The target is a VRR-NUC domain-containing protein, of which the sequence shown may be a single domain. Its site is a largely hydrophobic surface formed by strands and a helix, bordered by an arginine-bearing polar segment.

Target sequence: MSQTRNTPAKGPSAATSRILGQSAAHLPAMTERNLQSAVIKLAKFHGYEVTYHTHDSRRSQPGFPDLVLASTRRGRLLFRELKTDKGRMTADQRQVLDVLAAVGADAGVWRPADLVSGRIQAELSGDF

The starting design is a helical minibinder of 79 residues: MKTRKEIQEEARRFMEENVDELTPKEREEYAAAKAMLERQYERAKRRNGGKVPKLIQELLASIIFAINATFREIILARR

Backbone model:
Amino acid sequence: MSQTRNTPAKGPSAATSRILGQSAAHLPAMTERNLQSAVIKLAKFHGYEVTYHTHDSRRSQPGFPDLVLASTRRGRLLFRELKTDKGRMTADQRQVLDVLAAVGADAGVWRPADLVSGRIQAELSGDF
Amino acid sequence: MKTRKEIQEEARRFMEENVDELTPKEREEYAAAKAMLERQYERAKRRNGGKVPKLIQELLASIIFAINATFREIILARR
Repeated sequence: MSQTRNTPAKGPSAATSRILGQSAAHLPAMTERNLQSAVIKLAKFHGYEVTYHTHDSRRSQPGFPDLVLASTRRGRLLFRELKTDKGRMTADQRQVLDVLAAVGADAGVWRPADLVSGRIQAELSGDF
Repeated sequence: MKTRKEIQEEARRFMEENVDELTPKEREEYAAAKAMLERQYERAKRRNGGKVPKLIQELLASIIFAINATFREIILARR
């Protein structure tokens, strides 16, 4: 009988580590700001010329997503709230993402687990 | 302390005054990003019978600011 304790919570794929220039050991302990930096590098690699991240909520409507990513070649405009794996969304954040989704915008939440699993990379490339 | 509107207007003016510091490719990307936002907004409007939720109308300024802030950072990084 094999033991199935401990799902491997390894760092990102080798491809992601090469793009980010980071060892896989650094990614599992990601803060929200570290996640922000990593996903902006990935977005630029995937041809997203708009890679806006919110530094201060005073610059944008309350609850505005942390990231706006756009690629005109791909015809994609993404809105993504960034959280730590355990971070909770505020009511304003939920409202903005829900309204964006209701009008057909590509709105969602990204967490470090999504970088580790490869979901973020798949969403950026459009392969999902 | 600056208001949200002042911060957004400063980014808009910066780009209006400094767009020629972008390379030709970057200028094309800047214009295309604004055009893509306009098309996405009009598509949302058509999907909703010519109406866009008030919150989406209020968010438009923040999205425009995101585009302007992105290209401003490209210019400032060169200075």

All structures and changes in binding are computed, and none has been checked by experiment. Target residues are labelled as such, and all others belong to the binder. Each mutant is built on and compared with the parent, the best design so far.

Met36→Ser + Phe65→Gln changes a helix 2 methionine lying against target Ala70, Thr72, Gly75 and Arg76, and a helix 3 ring resting on target Tyr52 and Arg59. The pair is predicted to make a far looser binder than the parent. No reliable pose emerges, plausibly because two hydrophobic contacts turn polar at once.

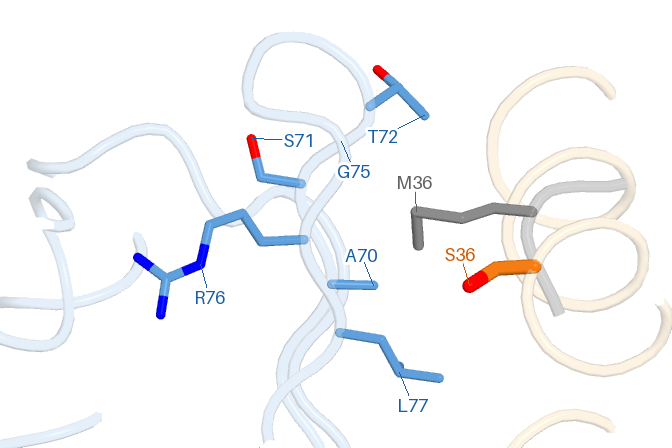
Met36→Ser near target Thr72, Gly75 and Arg76, with the old side chain gray, the new one orange and target residues blue. Dashes in these pictures mark polar contacts in a single prediction; the discussion ignores those that don't recur across predictions.

Thr70→Ser + Phe71→Ile alters helix 3, where Thr70 contacts target Val50 and Phe71 grazes target Glu49 and Val50. In the prediction, this mutant greatly underperforms the parent. Its placement is uncertain, though smaller side chains may cover target Val50 less well.

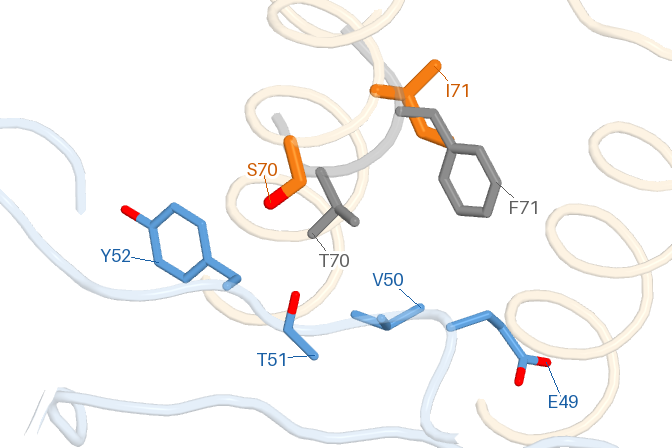
Thr70→Ser + Phe71→Ile, laid onto the parent's pose, beside target Glu49, Val50 and Tyr52.

Arg4→Val + Leu59→Ile replaces a helix 1 contact with target Arg59 and Ser60, and a helix 3 leucine seated among target Gln61, Phe64, Val96 and Leu100. The mutant is expected to engage the target much less strongly than the parent. It has no dependable bound structure. Both new residues are β-branched, which can strain a helix, but their effects are not separated.

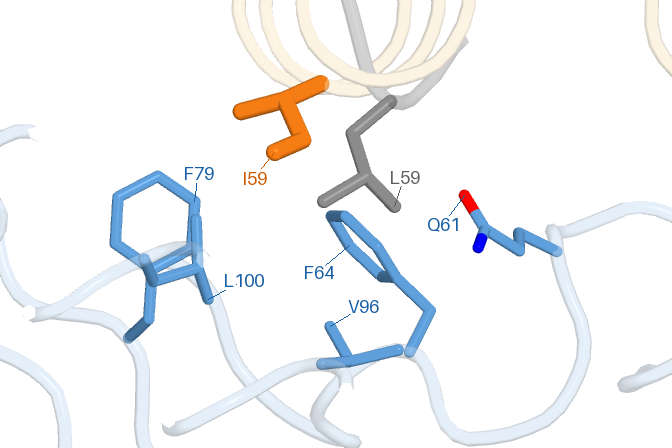
Leu59→Ile among target Gln61, Phe64, Val96 and Leu100.

Ala32→Tyr + Asn48→Val changes helix 2, where Ala32 meets target Thr72 and Asn48 lightly touches target Val103. Modelled association is far less favorable than the parent's, with no convincing pose. Tyrosine may be too large for the space alanine occupies, although Val48 could also contribute.

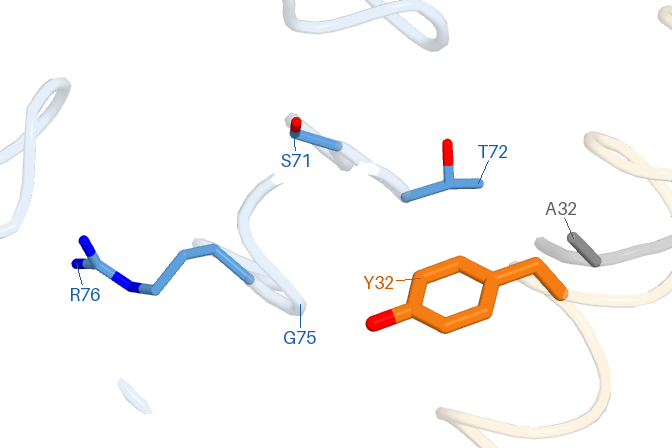
Ala32→Tyr beside target Ser71, Thr72, Gly75 and Arg76.

Leu37→Val + Asn48→Thr involves two helix 2 residues that only brush target Leu77 and Val103, respectively. The pair is predicted to make a far tighter binder, and this mutant becomes the parent. Both new residues remain marginal contacts. Gln40 leaves target Leu77 to hydrogen-bond with the backbone of target Val103, while Glu58 loses its hydrogen bond to target Gln61. Helix 2 may settle differently, but the contacts do not explain so large a gain.

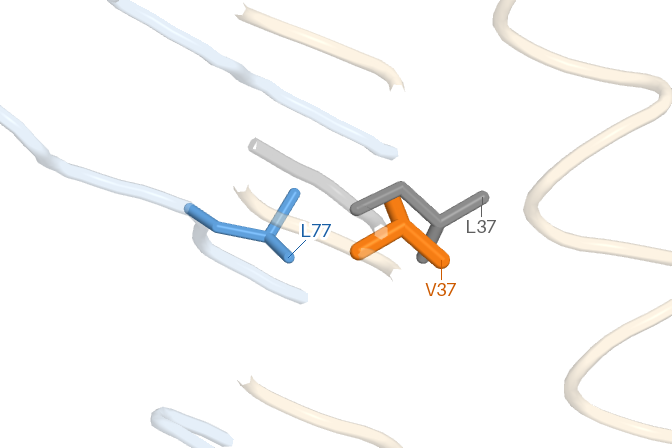
Leu37→Val beside target Leu77.

Glu29→His + Thr70→Ala removes a helix 2 negative charge next to target Glu49 and shortens the side chain on target Val50. Its computed standing is far below the parent's. His29 touches target Glu49 and Thr72, and Ala70 still reaches target Val50, but Met36 loses target Thr72 and Leu55 loses target Val99. Poorer packing may outweigh any relief of repulsion.

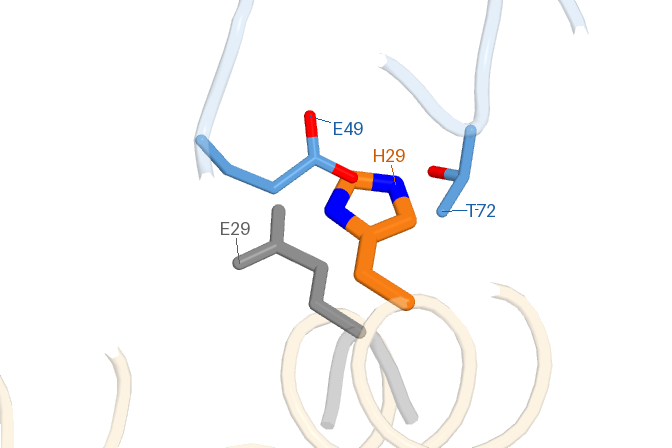
Glu29→His near target Glu49 and Thr72.

Glu58→Asp + Thr70→Tyr changes helix 3 contacts with target Gln61 and Val50, respectively. The mutant is expected to engage about as strongly as the parent, which is retained. Tyr70 spreads over target residues Glu49 to Tyr52 and hydrogen-bonds to the backbone of target Glu49. Asp58 hardly reaches target Gln61, however, and Phe65 loses target Tyr52, so gains and losses may cancel.

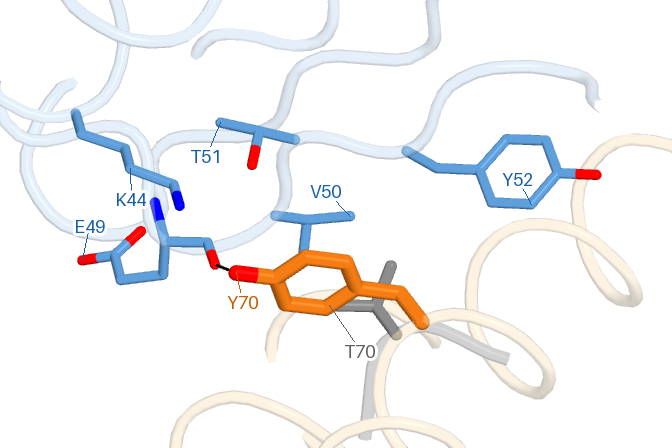
Thr70→Tyr along target Glu49, Val50, Thr51 and Tyr52.

Glu29→Asn + Gln40→Tyr neutralizes the charge beside target Glu49 and replaces the glutamine that touches target Ala105 and bonds to the backbone of target Val103. The mutant is modelled to associate far less readily than the parent. Asn29 hydrogen-bonds to target Thr72, and Tyr40 lies against target Phe79 and Ala105. The backbone bond is gone, and a bulky ring may be poor compensation.

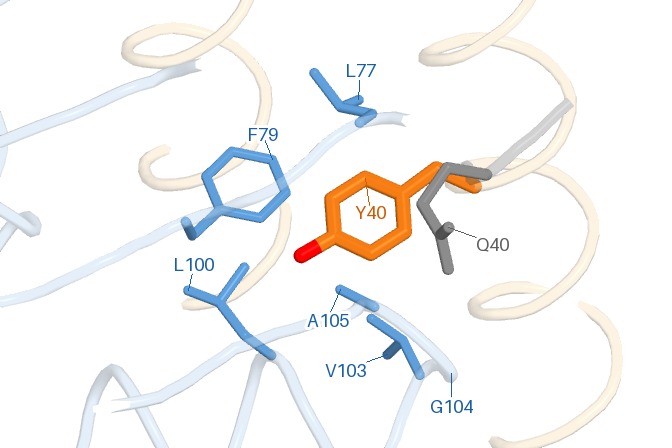
Gln40→Tyr among target Phe79, Val103 and Ala105.

Arg4→His + Val37→Leu replaces the arginine spanning target Arg58, Arg59 and Ser60, and restores leucine where valine skims target Leu77. The predicted result is a much looser binder. His4 reaches only target Arg59, Leu37 has no stable contact, and Gln40 and Ser62 lose their hydrogen bonds to the target backbone. Either mutation could have unsettled these polar contacts.

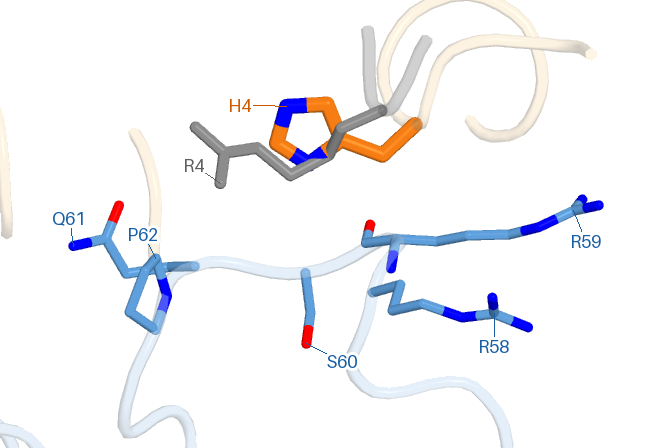
Arg4→His beside target Arg58, Arg59 and Ser60.

Arg4→Ser + Phe65→Trp shortens the same arginine and enlarges the ring on target Tyr52 and Arg59. The mutant falls far short of the parent in the prediction. Ser4 merely grazes target Ser57, Trp65 keeps only target Tyr52, and Gln8 loses its bond to the backbone of target Arg59. Helix 3 gains some hydrophobic contacts, apparently too little to offset the release of target Arg59.

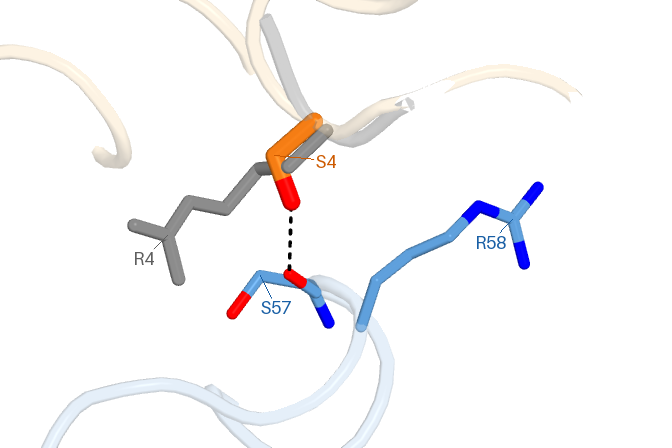
Arg4→Ser near target Ser57 and Arg58, with the parent laid onto the mutant's pose.

Ile63→Ala + Phe65→Tyr trims a helix 3 residue on target Phe64 and Phe79 and adds a hydroxyl to the ring on target Tyr52 and Arg59. The mutant is expected to engage more strongly and becomes the parent. Ala63 still touches target Phe79, while Tyr65 keeps both ring contacts and adds a hydrogen bond to target Arg59. That bond is a plausible contributor, although neither mutation is tested alone.

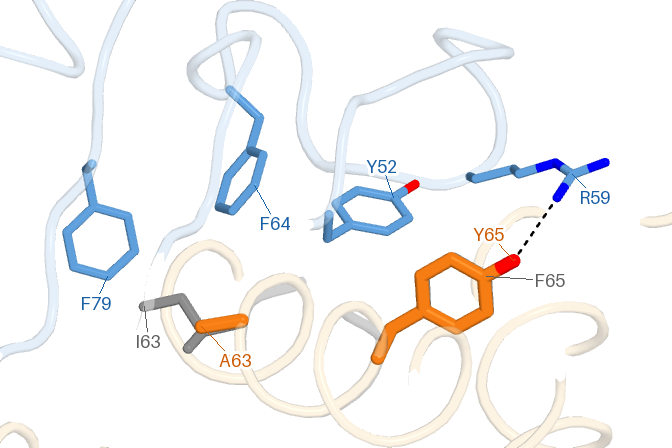
Ile63→Ala + Phe65→Tyr with target Tyr52, Arg59, Phe64 and Phe79.

Gln8→Trp + Arg47→Ser replaces side chains on helices 1 and 2 that hydrogen-bond to the backbone of target Arg59 and Ala102, respectively. Computed association is far weaker than the parent's. Trp8 finds no lasting contact, Ser47 touches only target Val103, and Ser62 loses its bond to target Gln61. The combined loss of backbone hydrogen bonds is a likely cause.

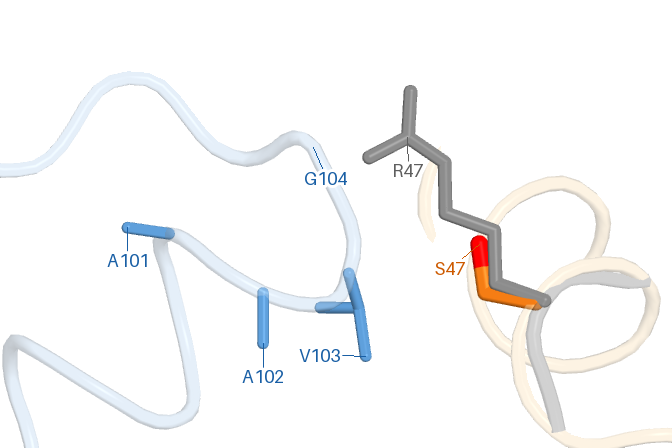
Arg47→Ser near target Ala102 and Val103.

Ala33→Phe + Leu55→Trp enlarges a helix 2 alanine just within reach of target Val50 and Thr72, and a helix 3 leucine on target Gln61, Gln95 and Val99. The pair is predicted to loosen binding greatly. The binder cannot be placed reliably, perhaps because one or both rings crowd the interface.

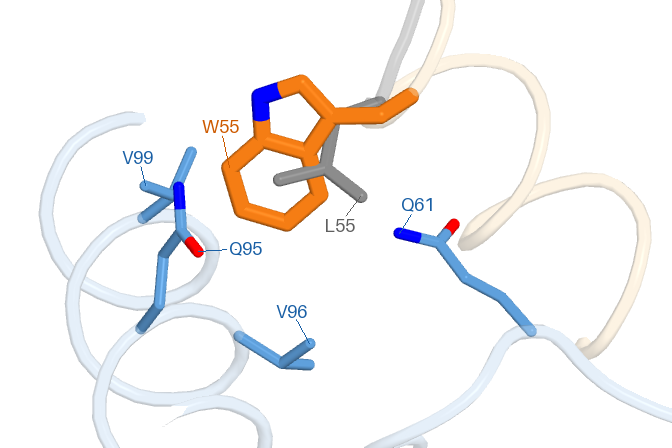
Leu55→Trp among target Gln61, Gln95 and Val99.

Met36→Leu + Ser62→Met changes the methionine lying across target Ser71, Thr72 and Gly75 to Leu77, and a helix 3 serine that touches target Ser60 and Phe64 and bonds to the backbone of target Gln61. In modelled binding the mutant roughly matches the parent, which is kept. Leu36 contacts only target Gly75, and Met62 only target Phe64. New packing of Leu55 on target Val96 and Ile56 on target Leu100 may compensate.

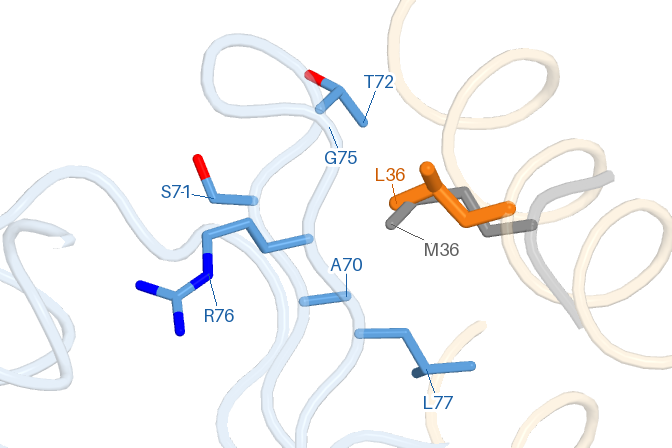
Met36→Leu beside target Thr72, Gly75, Arg76 and Leu77.

Leu55→Phe + Ala66→Leu adds bulk on helix 3, where Leu55 meets target Gln61, Gln95 and Val99 and Ala66 faces target Tyr52 and Val68. The mutant is expected to engage far less strongly than the parent. No trustworthy pose results, and crowding at either position is a possible explanation.

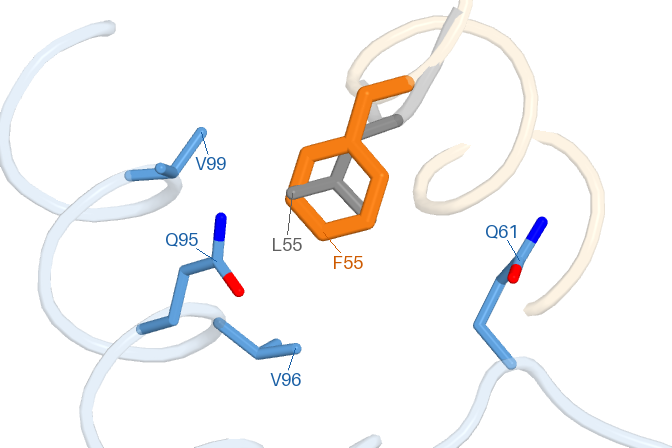
Leu55→Phe near target Gln61, Gln95, Val96 and Val99.

Gln40→Leu + Leu59→Ile replaces the glutamine bonded to the backbone of target Val103 and reshapes the residue among target Gln61, Phe64, Val96 and Leu100. The mutant is computed to associate more readily and becomes the parent. Leu40 rests on target Phe79 and Ala105, and Ile59 adds target Val99 to the leucine's contacts, suggesting a better hydrophobic fit. The earlier loss with Ile59 may therefore reflect Arg4→Val or the different parent.

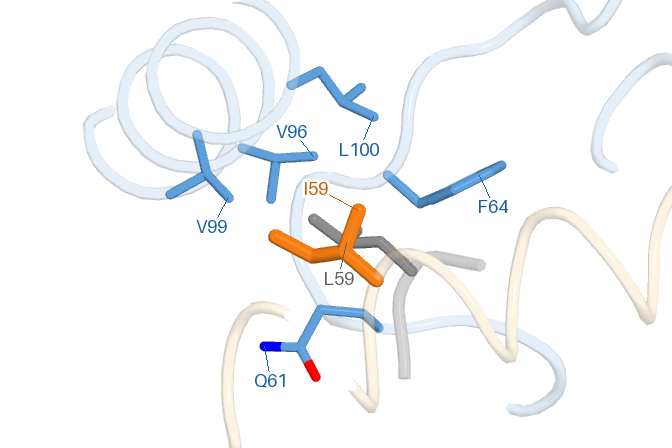
Leu59→Ile with target Gln61, Phe64, Val96, Val99 and Leu100.

Leu55→Glu + Leu60→Pro changes two helix 3 leucines, one against target Gln61 and Gln95, the other grazing target Leu100. The prediction is a far looser binder than the parent. Glu55 keeps target Gln95 and forms a backbone hydrogen bond with target Gln61, but Pro60 has no steady contact and Ile59 loses target Val96 and Val99. Proline lacks an amide hydrogen and may distort the helix, while the new charge may also be costly.

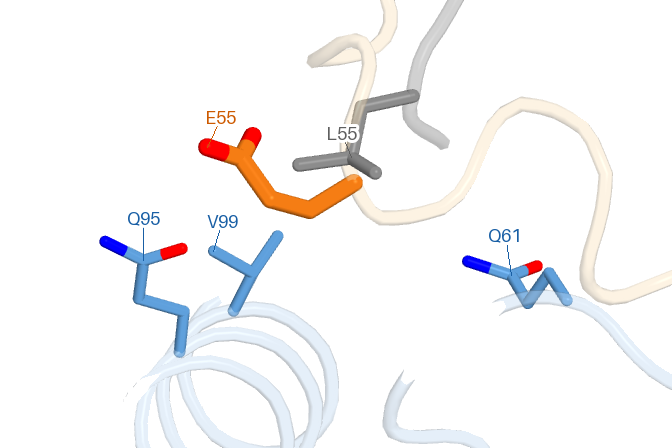
Leu55→Glu beside target Gln61, Gln95 and Val99.

Glu29→Arg + Arg47→Met reverses the charge next to target Glu49 and replaces the arginine bonded to the backbone of target Ala102. Its predicted standing is about level with the parent, which stays. Arg29 contacts target Glu49, and Met47 lies on target Ala102 and Val103. Charge relief and nonpolar packing may balance the lost bond, or both positions may contribute little.

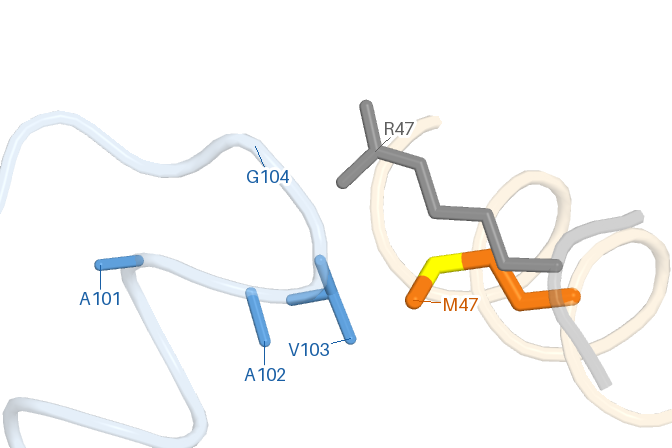
Arg47→Met beside target Ala102 and Val103.

Arg47→Glu + Ala69→Thr changes the same arginine and a helix 3 alanine on target Tyr52. The mutant is expected to engage about as strongly as the parent and is not carried forward. Glu47 scarcely reaches target Ala102, while Thr69 keeps target Tyr52, suggesting that the Arg47 hydrogen bond is dispensable here.

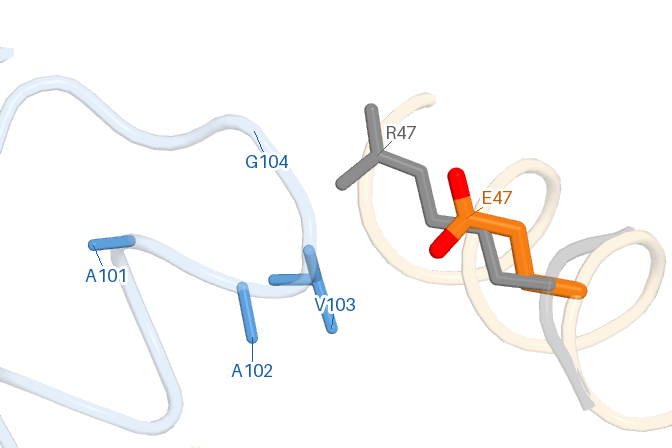
Arg47→Glu near target Ala101, Ala102, Val103 and Gly104.

The best design of the series carries Leu37→Val + Gln40→Leu + Asn48→Thr + Leu59→Ile + Ile63→Ala + Phe65→Tyr. It has a confidently modelled interface and is predicted to bind far better than the starting design.

Final sequence: MKTRKEIQEEARRFMEENVDELTPKEREEYAAAKAMVERLYERAKRRTGGKVPKLIQEILASAIYAINATFREIILARR

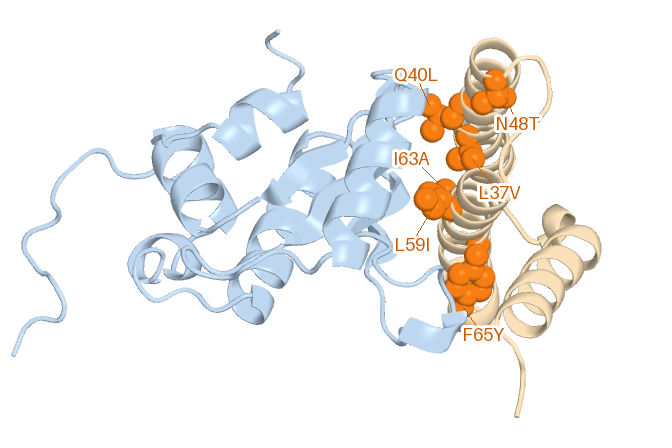
The whole final complex, with the target pale blue, the binder pale orange and side chains that differ from the start as orange spheres.

The predictions favor a core of medium-sized aliphatic side chains: Ile59 among target Phe64, Val96, Val99 and Leu100, Leu55 and Ile56 alongside it, and Leu40 on target Phe79 and Ala105. Alanine suits positions 63 and 66, which face the target's aromatic rings. Val37 and Thr48 are favored as a pair despite making little direct contact. At the polar border, the preferred arrangement surrounds target Arg59 to Gln61 with the long Arg4 side chain, backbone hydrogen bonds from Gln8 and Ser62, and a Tyr65 that both packs and hydrogen-bonds.

Because mutations come in pairs, the features to avoid are inferred. The predictions disfavor mutants that shorten Arg4, add bulk at positions 32, 33 or 66, put a ring or an acid at 55, place glutamine or tryptophan at 65, shrink Thr70, or introduce proline within helix 3. Position 47 tolerates methionine or glutamate, and no mutant that removes the like charge between Glu29 and target Glu49 improves predicted binding.